Engineer: The target is a tetratricopeptide repeat protein from Actinomycetes: MGKKAKRRTKWYESAAEQENEYVRAVILEPGHPLQEDALELAVDARDMAARSLGEDHPACAEATQNIGLYYSVLGGDPEQAAELFDEARATAGPYHPVLTRTFYFLGVHHRQAGDPGQARKFLQEVLDIIRREGHAEDPRIEQLTEMLTELGPPPRNG

The starting design is a 77-residue minibinder: NSIDKLMDSIADIINQALSALGLGGSSSSSSKASKSKSAKKLIKLFYKTAEKLEKSQGENLDEIEEEFLEELKEILQ

Structure prediction before any mutation:
Amino acid sequence: MGKKAKRRTKWYESAAEQENEYVRAVILEPGHPLQEDALELAVDARDMAARSLGEDHPACAEATQNIGLYYSVLGGDPEQAAELFDEARATAGPYHPVLTRTFYFLGVHHRQAGDPGQARKFLQEVLDIIRREGHAEDPRIEQLTEMLTELGPPPRNG
Amino acid sequence: NSIDKLMDSIADIINQALSALGLGGSSSSSSKASKSKSAKKLIKLFYKTAEKLEKSQGENLDEIEEEFLEELKEILQ
Repeated sequence: MGKKAKRRTKWYESAAEQENEYVRAVILEPGHPLQEDALELAVDARDMAARSLGEDHPACAEATQNIGLYYSVLGGDPEQAAELFDEARATAGPYHPVLTRTFYFLGVHHRQAGDPGQARKFLQEVLDIIRREGHAEDPRIEQLTEMLTELGPPPRNG
Repeated sequence: NSIDKLMDSIADIINQALSALGLGGSSSSSSKASKSKSAKKLIKLFYKTAEKLEKSQGENLDEIEEEFLEELKEILQ
């Protein structure tokens, strides 16, 4: 694999990253003019990433997360969203750093929506990934720990 | 090099165009469906141009850039 092949992969990775970031913004920004097309945009993003980088590439996992994000935030189908999040974990590996950005925004969204249980689940998953893949000096560890503390402990069963 | 610099410029232009679609709101004469089609076309143009640059091996860069700008202009009309 020469320098030219690594450079072309970098271009495709950059394109997929920008597309995934754009789609995530469409889903999360209240009143975004393209929100009604968000599902189609997310699916197209996954197809383009798969074609350019391969179905097992982390960018495809992030695109799959965006489809789940759509169902969680706009589509009102948390079971479908959960299936897509499982698919993304299977694609990238459950502790791959690519998963952290979308799950962080999911946590923030559910906190703002008054669902601390879901917020805790997603923020804890981000923290778990960072601790396994990052260094102890990652500034997000302290931030996430404080956010989880502010949400309170999970309710006791029964 | 010239290929990397051209691709970086193209990526910047595409990102600015995508942002402009969102910043324009829904007050333009374009419908939401039209803006969604434009966003898809911009993303497809990005990948198409990256593929052309990959295959060019440094040749015909002016032609590739000219074709990109023509297609971009048509999308943004």

How does it sit?

Analyst: It has no reliable placement on the target. All structures and outcomes here are computed predictions, not measurements.

Engineer: Each trial edits the best binder so far, the template. First come K35M and F46M in helix 3, with no known contacts to compare. What happens?

Analyst: The pair is predicted to be helpful and becomes the template. M35 rests on target P33, and M46 on target A15 and Q18. Flexible nonpolar side chains may suit these patches, though neither edit is isolated.

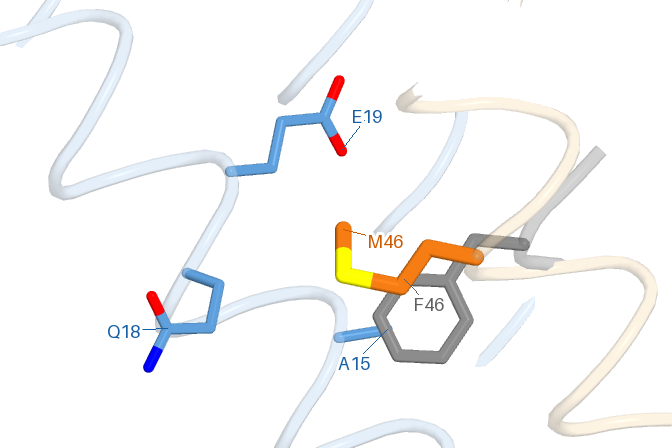
F46M near target A15, Q18 and E19, with the old side chain gray, the new one orange and target residues blue. The close-ups each come from a single predicted structure, whose polar contacts are dashed; a bond that most other predictions lack is treated as absent in the text.

Engineer: What about E51V and E54Y in helix 3? E51 grazes target Y12, while E54 lies against target R8 and W11 and hydrogen-bonds to Y12.

Analyst: The predicted effect is strongly negative, and the binder has no dependable pose. Losing acidic groups near the target's basic R8 may contribute.

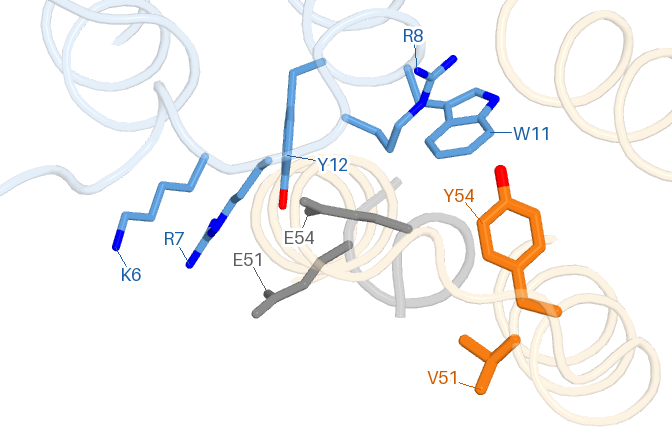
E54Y and E51V laid onto the template's pose, near target R8, W11 and Y12.

Engineer: And A50Y, where the helix 3 alanine nestles against target W11 and Y12?

Analyst: It is predicted to be harmful. Placement becomes uncertain, probably because tyrosine is hard to accommodate beside those rings.

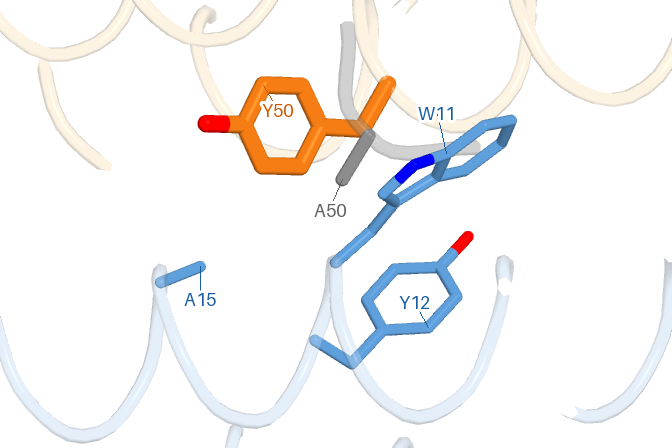
A50Y beside target W11, Y12 and A15.

Engineer: How do E51R and E54R fare, replacing the glutamates by target R8, W11 and Y12?

Analyst: They are predicted to be very harmful. No clear pose emerges, and repulsion from target R8 is a plausible cause.

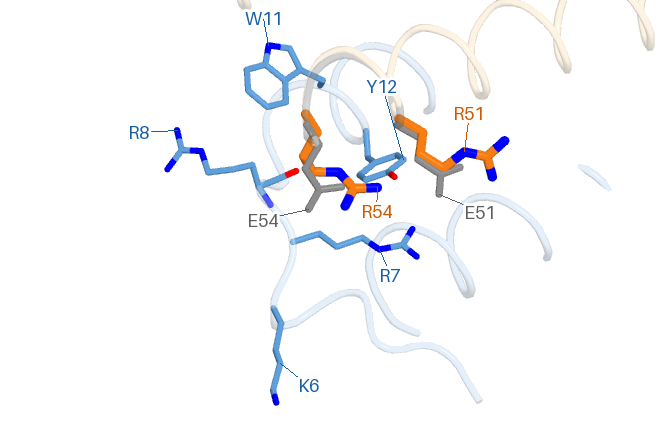
E54R and E51R laid onto the template's pose, near target R7, R8 and Y12.

Engineer: Next are I43R and E54D. I43, in helix 3, touches target E19, and E54 still meets target R8, W11 and Y12.

Analyst: These are predicted to be harmless, with no real gain, so the template stays. R43 meets target Y22 and forms a salt bridge with E19, while D54 bridges to target R8 and keeps the Y12 hydrogen bond. The pose shifts, adding contacts such as a bridge from binder D4 to target R8, but binder L18 leaves target Y22 and binder Y47 loses its bond to target E19. Gains and losses may cancel.

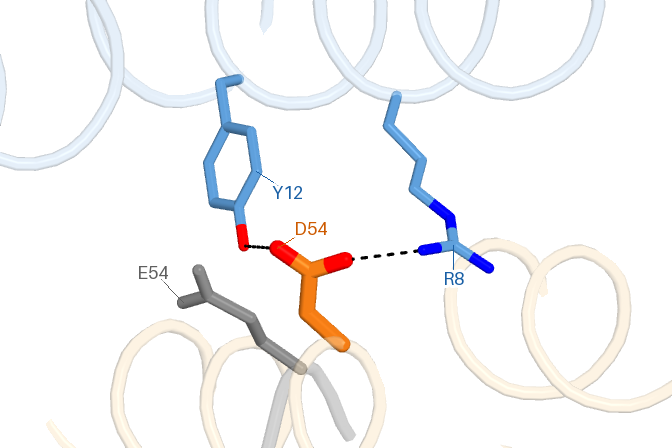
E54D by target R8 and Y12, with the old binder laid onto the new pose.

Engineer: In helix 1, D4 forms a salt bridge with target K10, and M7 touches target W11 and S14. What do D4W and M7V do?

Analyst: Their predicted effect is negative. W4 lies against target K10 and W11 without the bridge, V7 reaches only W11, and binder E54 loses its bond to target Y12. Either lost charge or shorter reach could matter.

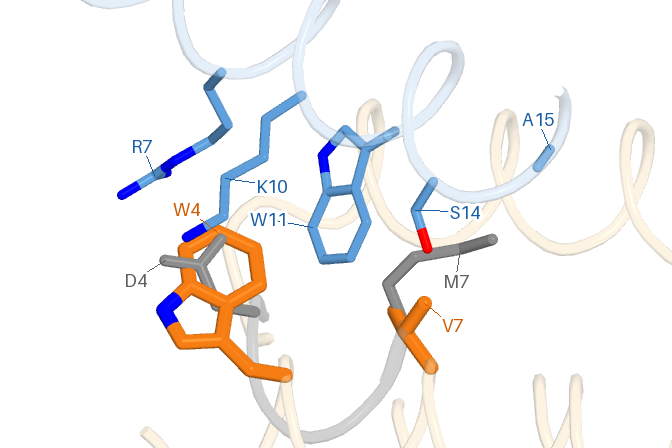
D4W and M7V near target K10, W11 and S14.

Engineer: And M7F alone, from those same contacts with target W11 and S14?

Analyst: It is predicted to be very helpful and joins the template. F7 keeps both contacts and adds target A15, while binder N15 gains a hydrogen bond to target Q18. The broad ring probably covers this surface more fully.

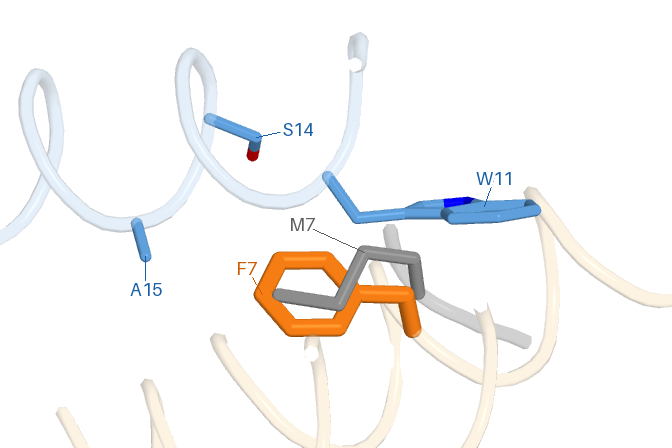
M7F beside target W11, S14 and A15.

Engineer: What of D4E with Q16E? D4 now bridges to target K10 and hydrogen-bonds to W11. Q16, also in helix 1, has no lasting target contact.

Analyst: The combination is predicted to be harmful. E4 keeps the bridge and touches target W11 without the hydrogen bond, and binder F7 leaves target A15. The longer acid may fit less well, though Q16E could contribute.

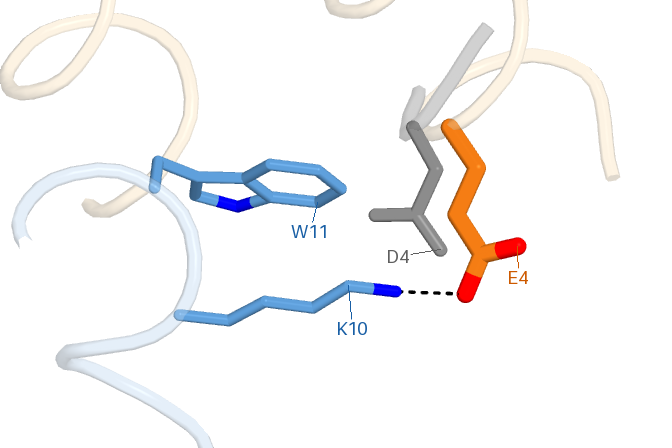
D4E beside target K10 and W11.

Engineer: How about Y47I? This helix 3 tyrosine touches target A15, M48 and S52, and hydrogen-bonds to target E19 and the A16 backbone.

Analyst: A strongly negative effect is predicted, with no reliable pose left. Isoleucine lacks both the ring and the hydroxyl, which likely anchor this region.

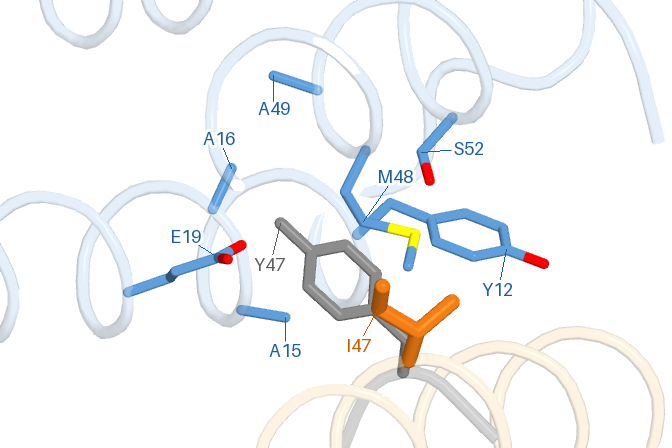
Y47I laid onto the template's pose, among target A15, A16, E19, M48 and S52.

Engineer: Consider F7M with L53I. F7 covers target W11, S14 and A15, and L53 reaches that tryptophan from helix 3.

Analyst: This trial is predicted to be very harmful. M7 touches target R8 and W11, with a backbone hydrogen bond to the latter, but I53 makes no stable contact. Binder A11 gains target W11, while binder I3 loses it and binder D4 loses both polar links. The fit around the tryptophan seems to loosen.

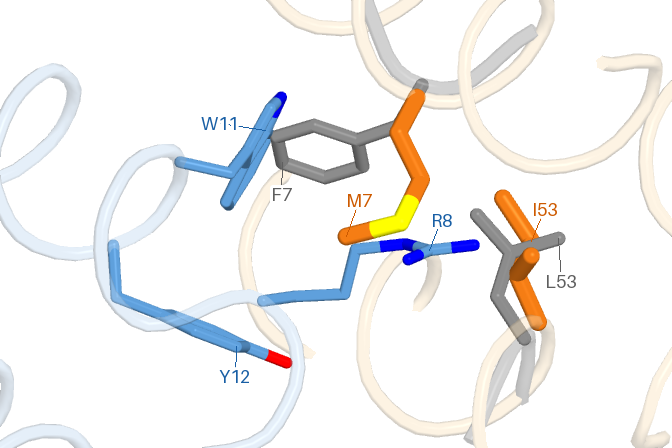
F7M and L53I near target R8, W11 and Y12, with the old binder laid onto the new pose.

Engineer: And K40V with Y47R? K40, in helix 3, touches target L41 and bridges to target E40. Y47 sits among target A15, A16, E19, M48 and S52.

Analyst: The predicted effect is sharply negative, and no trustworthy pose remains. Valine cannot form the bridge, and arginine may replace the ring poorly, even near an acid.

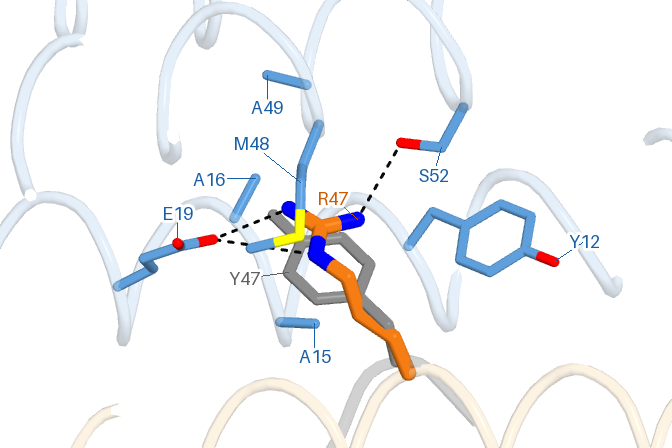
Y47R among target A15, E19, M48 and S52.

Engineer: What about S36A and K48L in helix 3? S36 brushes target L34 and D37, and K48 has no regular partner on the target.

Analyst: The predicted effect is positive, and both enter the template. A36 settles against target D37, while L48 stays out of contact. Binder K40 gains a bridge to target D44, and binder Y47 loses its bond to the target A16 backbone. Alanine may allow a closer approach or steady the helix, but the credit cannot be divided.

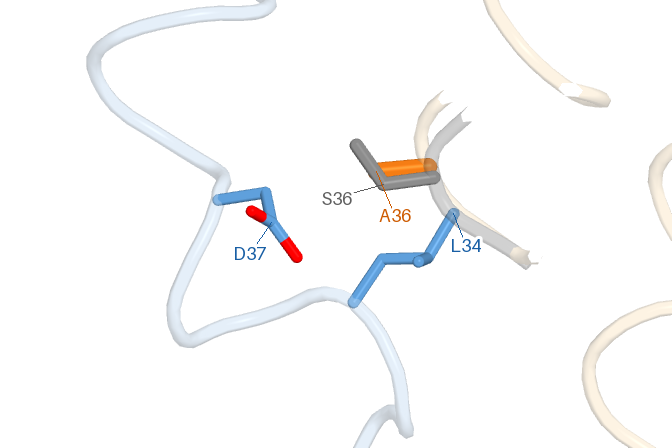
S36A beside target L34 and D37.

Engineer: How does D4E do with A33K? D4 holds target K10 and W11, while A33 in helix 3 makes no consistent contact.

Analyst: Together they are predicted to be harmful. E4 touches target W11 but loses both polar links, K33 finds no partner, and binder A50 leaves target Y12. Again the extra length may misplace the acid.

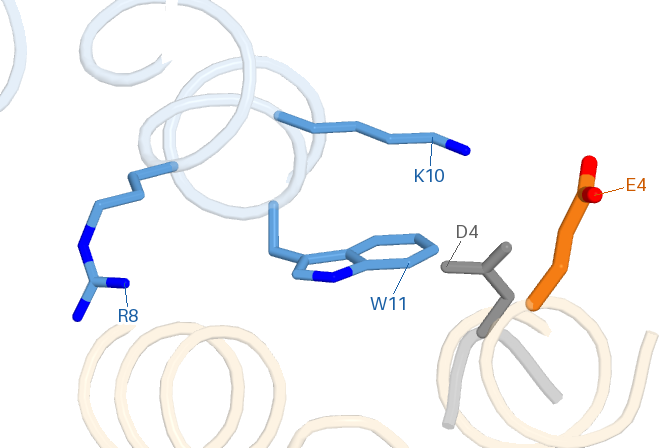
D4E near target R8, K10 and W11.

Engineer: And D4E with A50Y, given those same D4 links and A50 against target W11 and Y12?

Analyst: That pair is predicted to be very harmful. E4 only grazes target W11, and Y50 meets target W11 and A15. Binder Y47 loses target A16 and binder L53 loses target W11, suggesting that the added bulk displaces its neighbors.

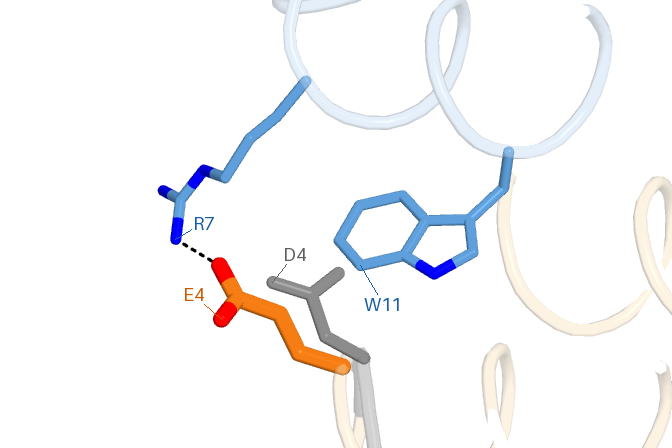
D4E by target R7 and W11, with the old binder laid onto the new pose.

Engineer: What follows from A39Q with Y47I? A39, in helix 3, skims target Y22 and L34. Y47 touches target A15, A16, M48 and S52 and bonds to E19.

Analyst: The predicted effect is strongly negative, with no settled pose. Y47I did this alone earlier, so little can be inferred about A39Q.

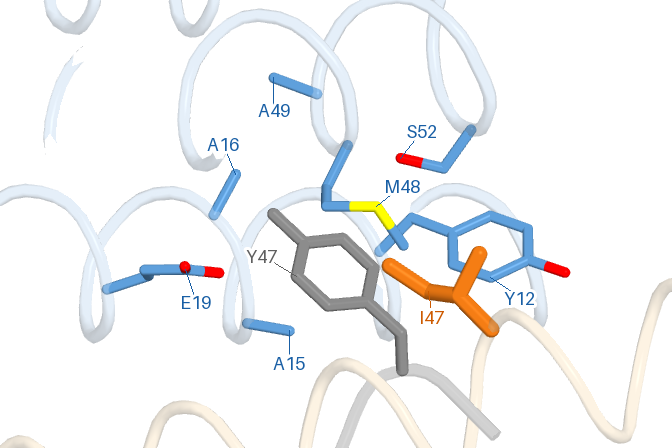
Y47I among target A15, A16, E19, M48 and S52.

Engineer: And A11T with A33K? Binder A11, in helix 1, lightly touches target Q18, and A33 has no stable contact.

Analyst: They are predicted to be very harmful. T11 rests on target Q18, but binder F7 loses target S14 and binder Y47 loses target A16. Binder E54 trades target W11 for a hydrogen bond to Y12. Branched threonine may nudge the helices out of position, though A33K could contribute.

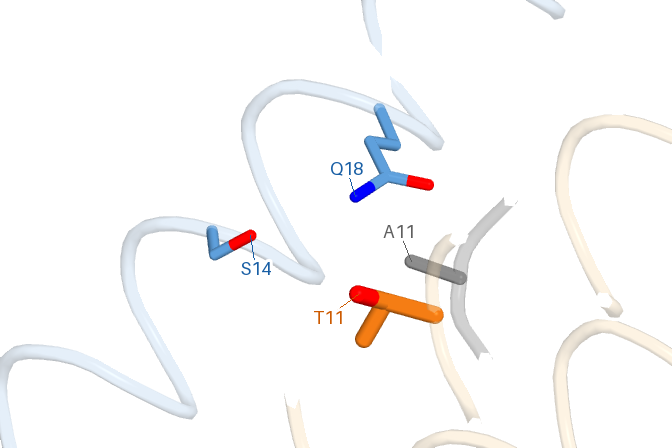
A11T beside target S14 and Q18.

Engineer: Which design is best overall?

Analyst: The template carrying M7F, K35M, S36A, F46M and K48L, predicted to be far better than the start, with a confidently modelled interface: NSIDKLFDSIADIINQALSALGLGGSSSSSSKASMAKSAKKLIKLMYLTAEKLEKSQGENLDEIEEEFLEELKEILQ

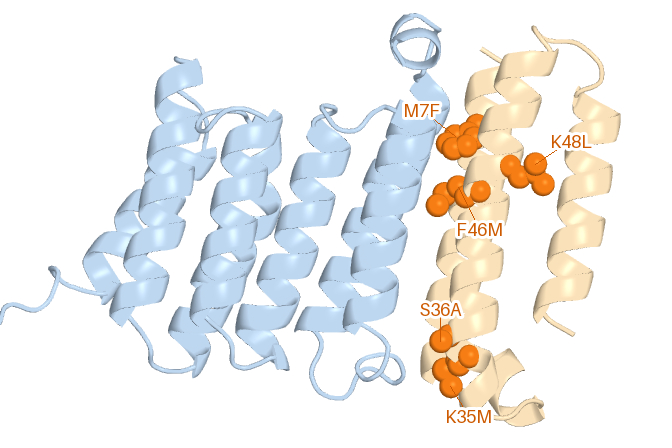
The final complex, with the target pale blue, the binder pale orange and side chains that differ from the start as orange spheres.

Engineer: What does this target want from a binder?

Analyst: The predictions favor nonpolar side chains around target W11: binder I3, L53, a small A50 and especially aromatic F7. They favor tyrosine at binder position 47, supplying both packing and a hydrogen bond to target E19. Binder L18, I43 and M46 extend the packing along that target helix, while binder M35 and A36 meet the following loop.

Charge matching also appears favored, with binder D4 by target K10, an acid at binder position 54 by target R8, and binder K40 by target E40 and D44, though that evidence comes from paired edits. The predictions disfavor isoleucine at binder position 47 and tyrosine at 50. Less certainly, they disfavor lengthening binder D4, enlarging binder A11, or removing the acids at 51 and 54 together.